Student: The target is tRNA dimethylallyltransferase from Candidatus Saccharibacteria.

Target sequence: MLEKPVIVIVGPTASGKTGAAIDLAKRISGEIISADSRTIFKGMDIGTAKPTKDECKKIVHYGFDLVEPDERFTVYDWKKYAEEKIDEIRSRGNYPIVVGGTGLYVDALIFDYQFGENKKDCKDRKKMRDGYLVYGIKWESEELRTRIIQREQKMFENPELVQETKRLAHRYDWSLQSMRSNVYQFIWKMINGEISQGEAITLGALDDYHLAKRQMTWFKRNPEIKWCNLESVVDKIIEDLGLKIIK

Starting binder: MSLKDYEVTLKSEDGKKIKAKFDDDDELFYTSMDDLPDGEYTLSIDSDDPDKQSKVEIKDGDAEITEQKKALGLAVDVDKKKNRLRVLVEL

Co-folded model of the target and the binder:
């Protein structure tokens, strides 16, 4: 019995990869598994750009809200979770679609990183697993920078962002990596009058641009990734699956 | 904050410490392979915490992680053209 392949869509933050995954899922009956180490945290919704219910368009998503911001969640935990969801999705006759920017998560899955009790078992495998198709969404640097700024501006238009940040700041210490590696640190400074909203947007966008560069540097090392423009990636995947493109 | 403020070091078996430089364009850390004779190194990011350290073997102009903690997002490779060890960090 031929299993449905696992489709992987990678790209830097703000690349449009989640929207592409949703469009694909609608066309081929897919379900989405997020490979994003920031959206695993409960209560970090707006500042981590989790898709809203409306943006999900009734497509099932996994990989959100797995742990509290102060809980440990490793690449081992994520790989195990993702493999379980892949099996569940396949058992429903649907395509598993992994989408994200967290290179270690993606690599652990597609290269089948092995983990054991001793700490030396996390080895980098060089051959991609059979049954995986990996695509990347590419952007010119200045275009991506513009997309990042626009997303940050839109995020600050959400009146619930400040309340979300206050809830997080009252429960969790800023020494936590989850608290420091997201826009919330700048929003907290803004709430306290240390910086303006314009400054918070600028700092958050700069952090996201650095993240995007790191993500692209990570993925460029993998020659198996089929790089596409955002507007063509869904049609390319459907064609490669041997399915009929209807439009 | 920016990763450029992080201290990334390689420590040889005899305790010699090598501090990696930061490449702004590629957002990665690097050091010359000329400074890395064959052997095993402890790779650290801003921490003496054993749970935030990895082992890297340098052999015949190549590099590989031989021990990596489950929570640590690290990769290494060698840029043969520039003769540099590259360290990629994902947080």
């Amino acid at each position: 019995m031929l299993e449905k392949p696992v489709i992987v869509i990678v790209g830097p933050t703000a690349s449009g990869k989640t929207g592409a995954a949703i469009d694909l899922a609608k066309r081929i009956s897919g379900e989405i598994i997020s490979a994003d180490s920031r959206t695993i945290f409960k209560g970090m919704d707006i500042g981590t750009a989790k898709p809203t219910k409306d943006e999900c368009k009734k497509i099932v998503h996994y990989g959100f809200d797995l742990v509290e911001p102060d809980e440990r969640f490793t690449v081992y935990d994520w790989k195990k979770y993702a493999e379980e969801k892949i099996d569940e999705i396949r058992s429903r006759g649907n395509y598993p679609i992994v989408v994200g920017g967290t290179g270690l998560y993606v690599d652990a899955l597609i290269f089948d990183y092995q983990f054991g009790e001793n700490k030396k078992d996390c080895k980098d495998r060089k051959k991609m697993r059979d049954g995986y198709l990996v695509y990347g969404i590419k952007w010119e640097s200045e275009e991506l920078r513009t997309r990042i700024i626009q997303r940050e501006q839109k995020m600050f238009e959400n009146p619930e962002l400040v309340q979300e940040t206050k809830r997080l700041a009252h429960r969790y210490d800023w020494s936590l990596q989850s608290m420091r590696s997201n826009v919330y640190q700048f929003i907290w400074k803004m709430i306290n009058g240390e910086i303006s909203q314009g400054e918070a947007i600028t700092l958050g966008a700069l952090d996201d641009y650095h993240l995007a560069k790191r993500q692209m540097t990570w993925f460029k090392r993998n020659p198996e990734i089929k790089w596409c423009n955002l507007e063509s990636v869904v049609d390319k995947i459907i064609e490669d699956l041997g399915l009929k493109i209807i439009k | 904050m920016s990763l450029k403020d992080y201290e990334v070091t390689l420590k040889s078996e005899d305790g010699k410490k090598i501090k990696a430089k930061f490449d702004d364009d590629d957002e990665l850390f690097y050091t010359s392979m000329d400074d890395l004779p064959d052997g095993e190194y402890t790779l650290s990011i801003d921490s003496d915490d054993p749970d935030k350290q990895s082992k890297v073997e340098i052999k015949d102009g190549d590099a590989e992680i031989t021990e990596q903690k489950k929570a640590l997002g690290l990769a290494v490779d060698v840029d043969k053209k520039k003769n540099r060890l590259r360290v990629l960090v994902e947080l």

Structures and outcomes alike come from a prediction model, with nothing measured in a lab.

What does A75->D do in the binder?

Tutor: It ranks better and becomes the running best. Alanine on this strand only rests against the target's W218. Aspartate keeps that contact and adds salt bridges to K123 and R221, so an acid seems to suit these basic neighbours.

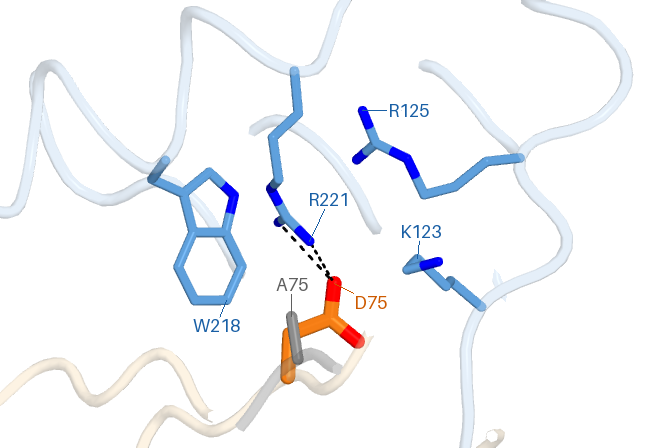
A75->D near target K123, W218 and R221, with the old side chain gray, the new orange and target residues blue. Here and below, any dashes link polar atoms that lie close in one sampled model; the text follows the consensus of the predictions, so the two can differ.

Student: And D75->Y at the same spot?

Tutor: Predicted affinity falls sharply, so aspartate stays. Tyrosine lies against the target's W218 and R221 but forfeits both salt bridges. Aromatic bulk apparently cannot replace the charge.

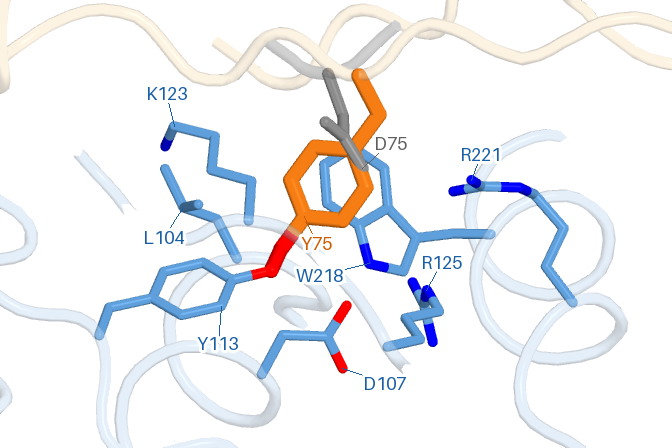
D75->Y among target K123, W218 and R221.

Student: What about L3->I, in the binder's opening loop?

Tutor: It ranks about the same and is not kept. Either hydrophobic isomer leans on the target's R214. Binder D75 also loses its bridge to target K123, which suggests that pairing is dispensable.

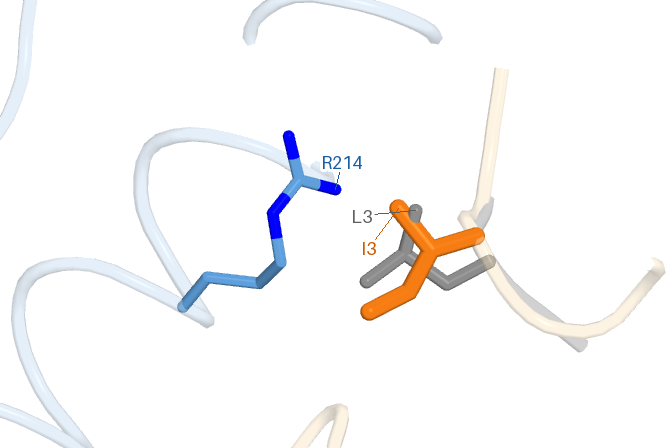
L3->I beside target R214.

Student: How does E27->L/E64->D/L72->V fare?

Tutor: It scores below the running best and is dropped. Leucine at strand position 27 still meets the target's H210, K213 and R214, but cannot make glutamate's hydrogen bond to H210 or salt bridge to K213. The shorter D64 loses a bridge to target K120, while V72 only grazes the surface. Lost polar contacts may be responsible, but the pose also shifts, and no mutation can be singled out.

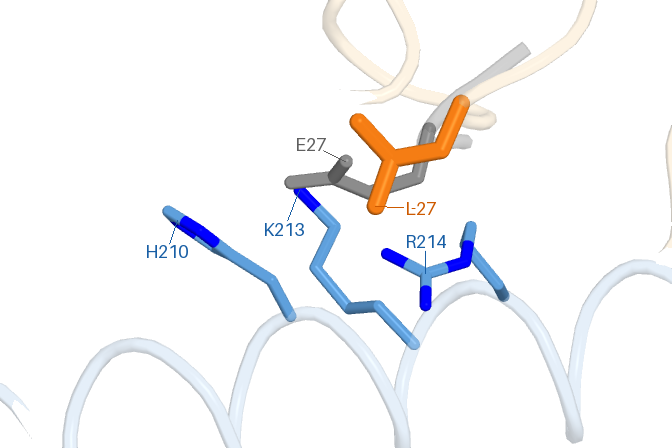
E27->L against target H210, K213 and R214.

Student: What happens with A71->K/D75->S/L88->Y?

Tutor: This is a far poorer predicted binder, also discarded. Serine offers the target's R221 a hydrogen bond in place of a salt bridge. Y88 covers target T217, W218 and R221 as leucine does, and K71 finds no steady partner. Removing the acid at 75 is a plausible cause, as with tyrosine there, though the other mutations may contribute.

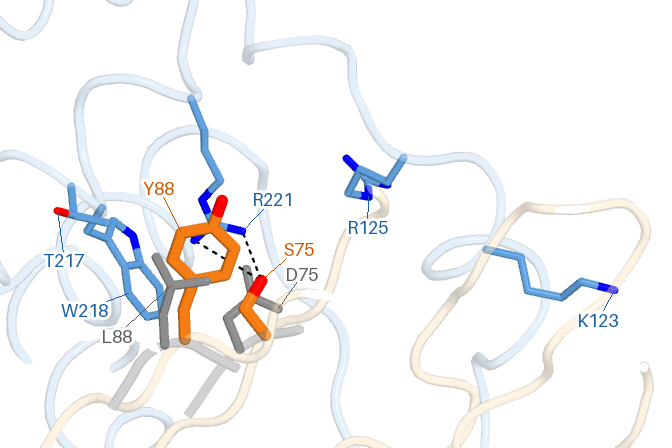
D75->S and L88->Y near target T217, W218 and R221.

Student: And I65->K/Q68->S/L91->M?

Tutor: The ranking holds level, so none is retained. K65 gains a salt bridge to the target's D121, while loop positions 68 and 91 remain marginal contacts. Binder E27 loses its bridge to target K213, possibly offsetting the gain.

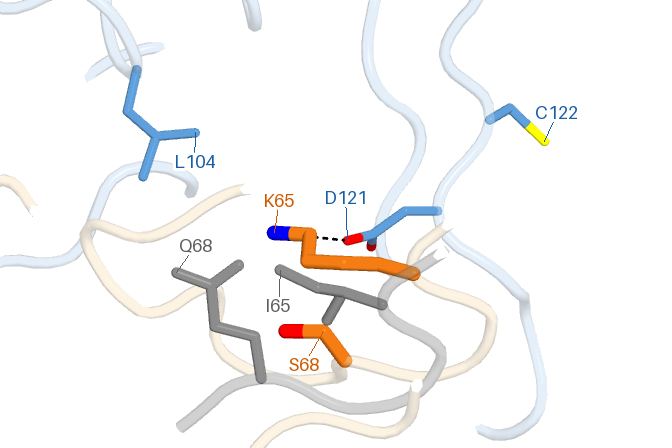
Q68->S and I65->K near target L104, D121 and C122.

Student: Does D26->Q matter?

Tutor: Predicted affinity is essentially unchanged, and aspartate stays. This loop residue hydrogen-bonds to the target's T217 through its backbone, which glutamine can do equally well.

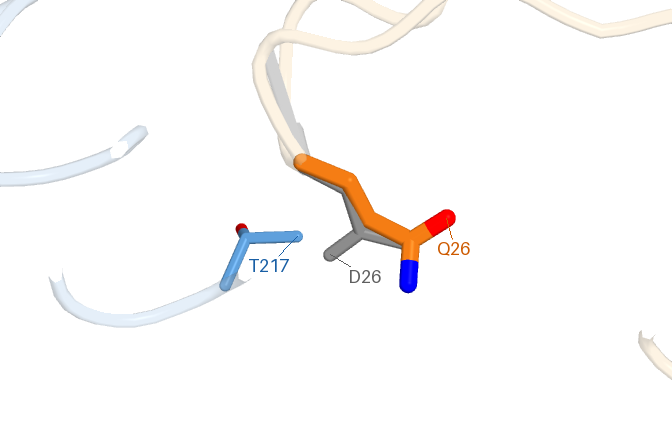
D26->Q beside target T217.

Student: What about E67->Q/Q68->R/A71->E?

Tutor: This candidate scores above the running best and replaces it. Three positions with little or no contact now engage the target's loops. Q67 hydrogen-bonds to E117, where a glutamate would face its own charge. R68 lies along target Y113 and F115, pairs backbones with G116 and forms a salt bridge to D124. E71 bridges to target R72. The broader interface probably explains the gain, but credit belongs to the set.

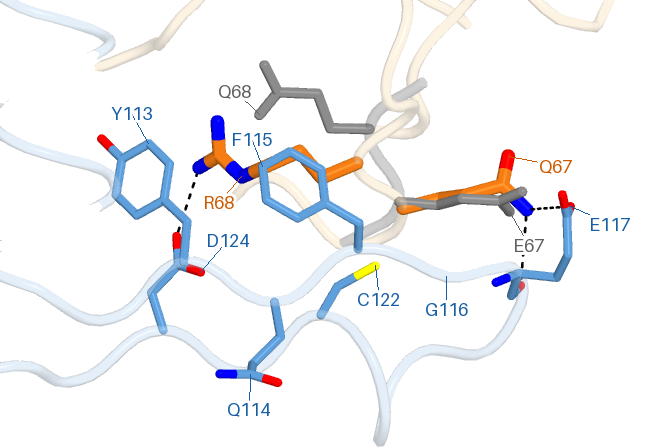
Q68->R and E67->Q near target Y113, F115, G116, E117 and D124, with the old binder laid onto the new pose.

Student: How does S2->R/G73->R/V76->I compare?

Tutor: Predicted affinity rises, and all three carry forward. Yet the new residues only brush the target: R2 at D207 and H210, R73 at L104 and Q177, and I76 at R221, much like their predecessors. Binder K70 and E71 pick up contacts with target T74, but the contacts give no clear explanation.

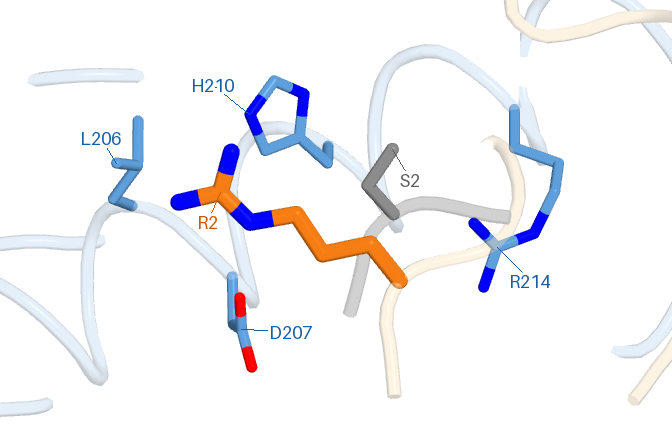
S2->R near target D207 and H210.

Student: And D49->E/E57->R/K69->R?

Tutor: It scores on a par with the running best, which stands. Positions 49 and 57 have no steady target contact before or after. In the loop, R69 preserves lysine's salt bridge to target E117, so either base seems adequate.

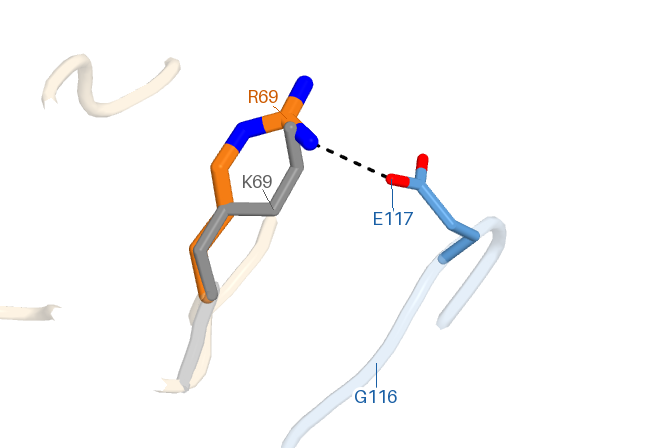
K69->R beside target G116 and E117.

Student: What does D26->Y do?

Tutor: It ranks neither better nor worse and is set aside. The backbone hydrogen bond to target T217 survives again, suggesting that the side chain matters little here.

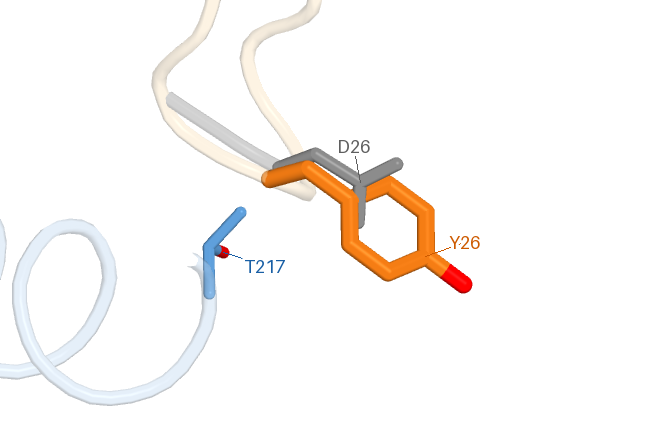
D26->Y beside target T217.

Student: What about M1->L/I65->V/Q67->E?

Tutor: Predicted affinity stays about level, and the running best remains. Positions 1 and 65 are peripheral with either residue. E67 loses glutamine's hydrogen bond to the backbone of target E117 and puts like charges together. That this is tolerated hints that Q67 is not the main source of the earlier gain.

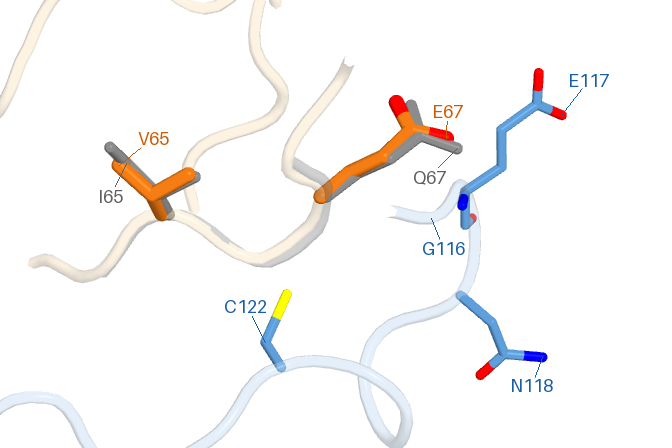
Q67->E and I65->V near target E117 and C122.

Student: How about reversing a charge with R73->E?

Tutor: It is an equally good predicted binder, and is not adopted. This loop position trades glancing contacts for a salt bridge to target R72. Meanwhile, bridges from binder E27 to target R214 and binder K69 to target E117 disappear, perhaps cancelling any benefit.

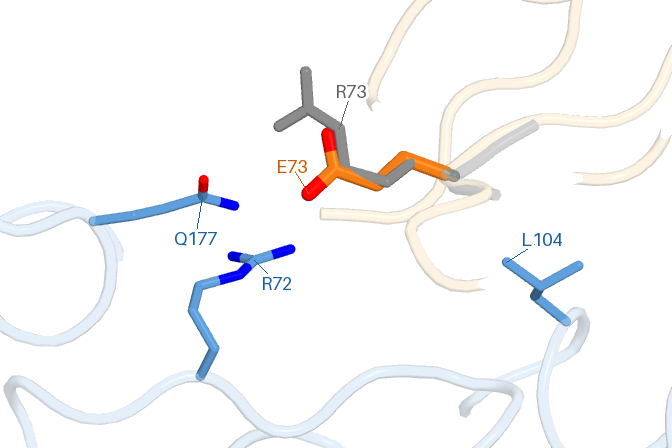
R73->E near target R72, L104 and Q177.

Student: And L28->A/E64->V/R73->Q?

Tutor: The ranking hardly moves, so nothing carries forward. Position 28 skims target T217 either way, 64 has no steady partner in this pose, and Q73 grazes target L104. Arginine at 73 again looks replaceable.

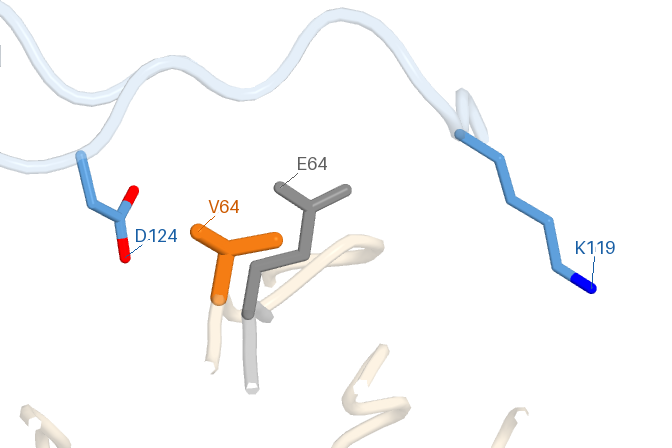
E64->V near target K119 and D124.

Student: What happens with L72->I/L88->I/V89->G?

Tutor: It ranks far worse and is rejected. In its loop, L72 nestles against the target's L104, Y113 and F115, whereas isoleucine makes only faint contact. I88 retains leucine's partners, and position 89 stays marginal, though glycine could destabilize that strand. Looser hydrophobic packing or a weakened fold could each explain the drop.

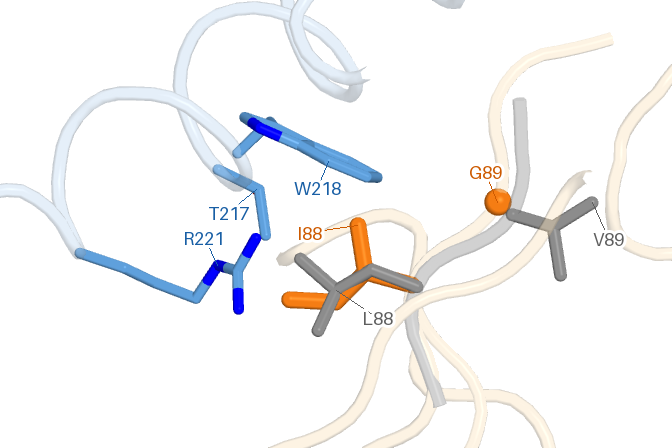
L88->I and V89->G near target T217, W218 and R221.

Student: Which design is best overall, and what does this target want?

Tutor: The one combining A75->D, E67->Q/Q68->R/A71->E and S2->R/G73->R/V76->I. It ranks far better than the start, with a confidently predicted interface.

Final binder: MRLKDYEVTLKSEDGKKIKAKFDDDDELFYTSMDDLPDGEYTLSIDSDDPDKQSKVEIKDGDAEITQRKKELRLDIDVDKKKNRLRVLVEL

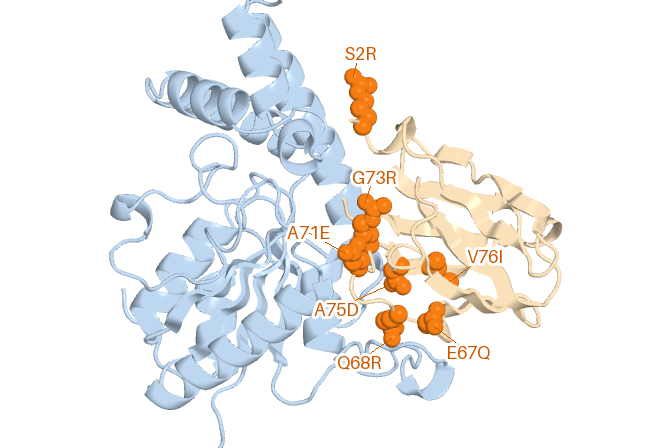
The final complex, target pale blue and binder pale orange, with side chains that differ from the start as orange spheres.

Tutor: The predictions favor a small acid at binder position 75, beside the target's helical W218 and R221, the one gain traced to a single mutation. Along that same target stretch, they support keeping glutamate at 27 against H210, K213 and R214, and leucine at 88 against T217 and W218.

Facing the target's loops, they favor the set containing R68, which reaches Y113 and F115, and E71, which pairs with R72. The best design also has a base at 69 for target E117 and leucine at 72 for the hydrophobic patch around L104. Binder positions 3, 26 and 73 tolerate the substitutions tried.

Avoid losing the charge at 75. Be wary too of a hydrophobic residue at 27, beta-branched residues at 72 and glycine at 89, although these appear only within combinations that lower predicted affinity.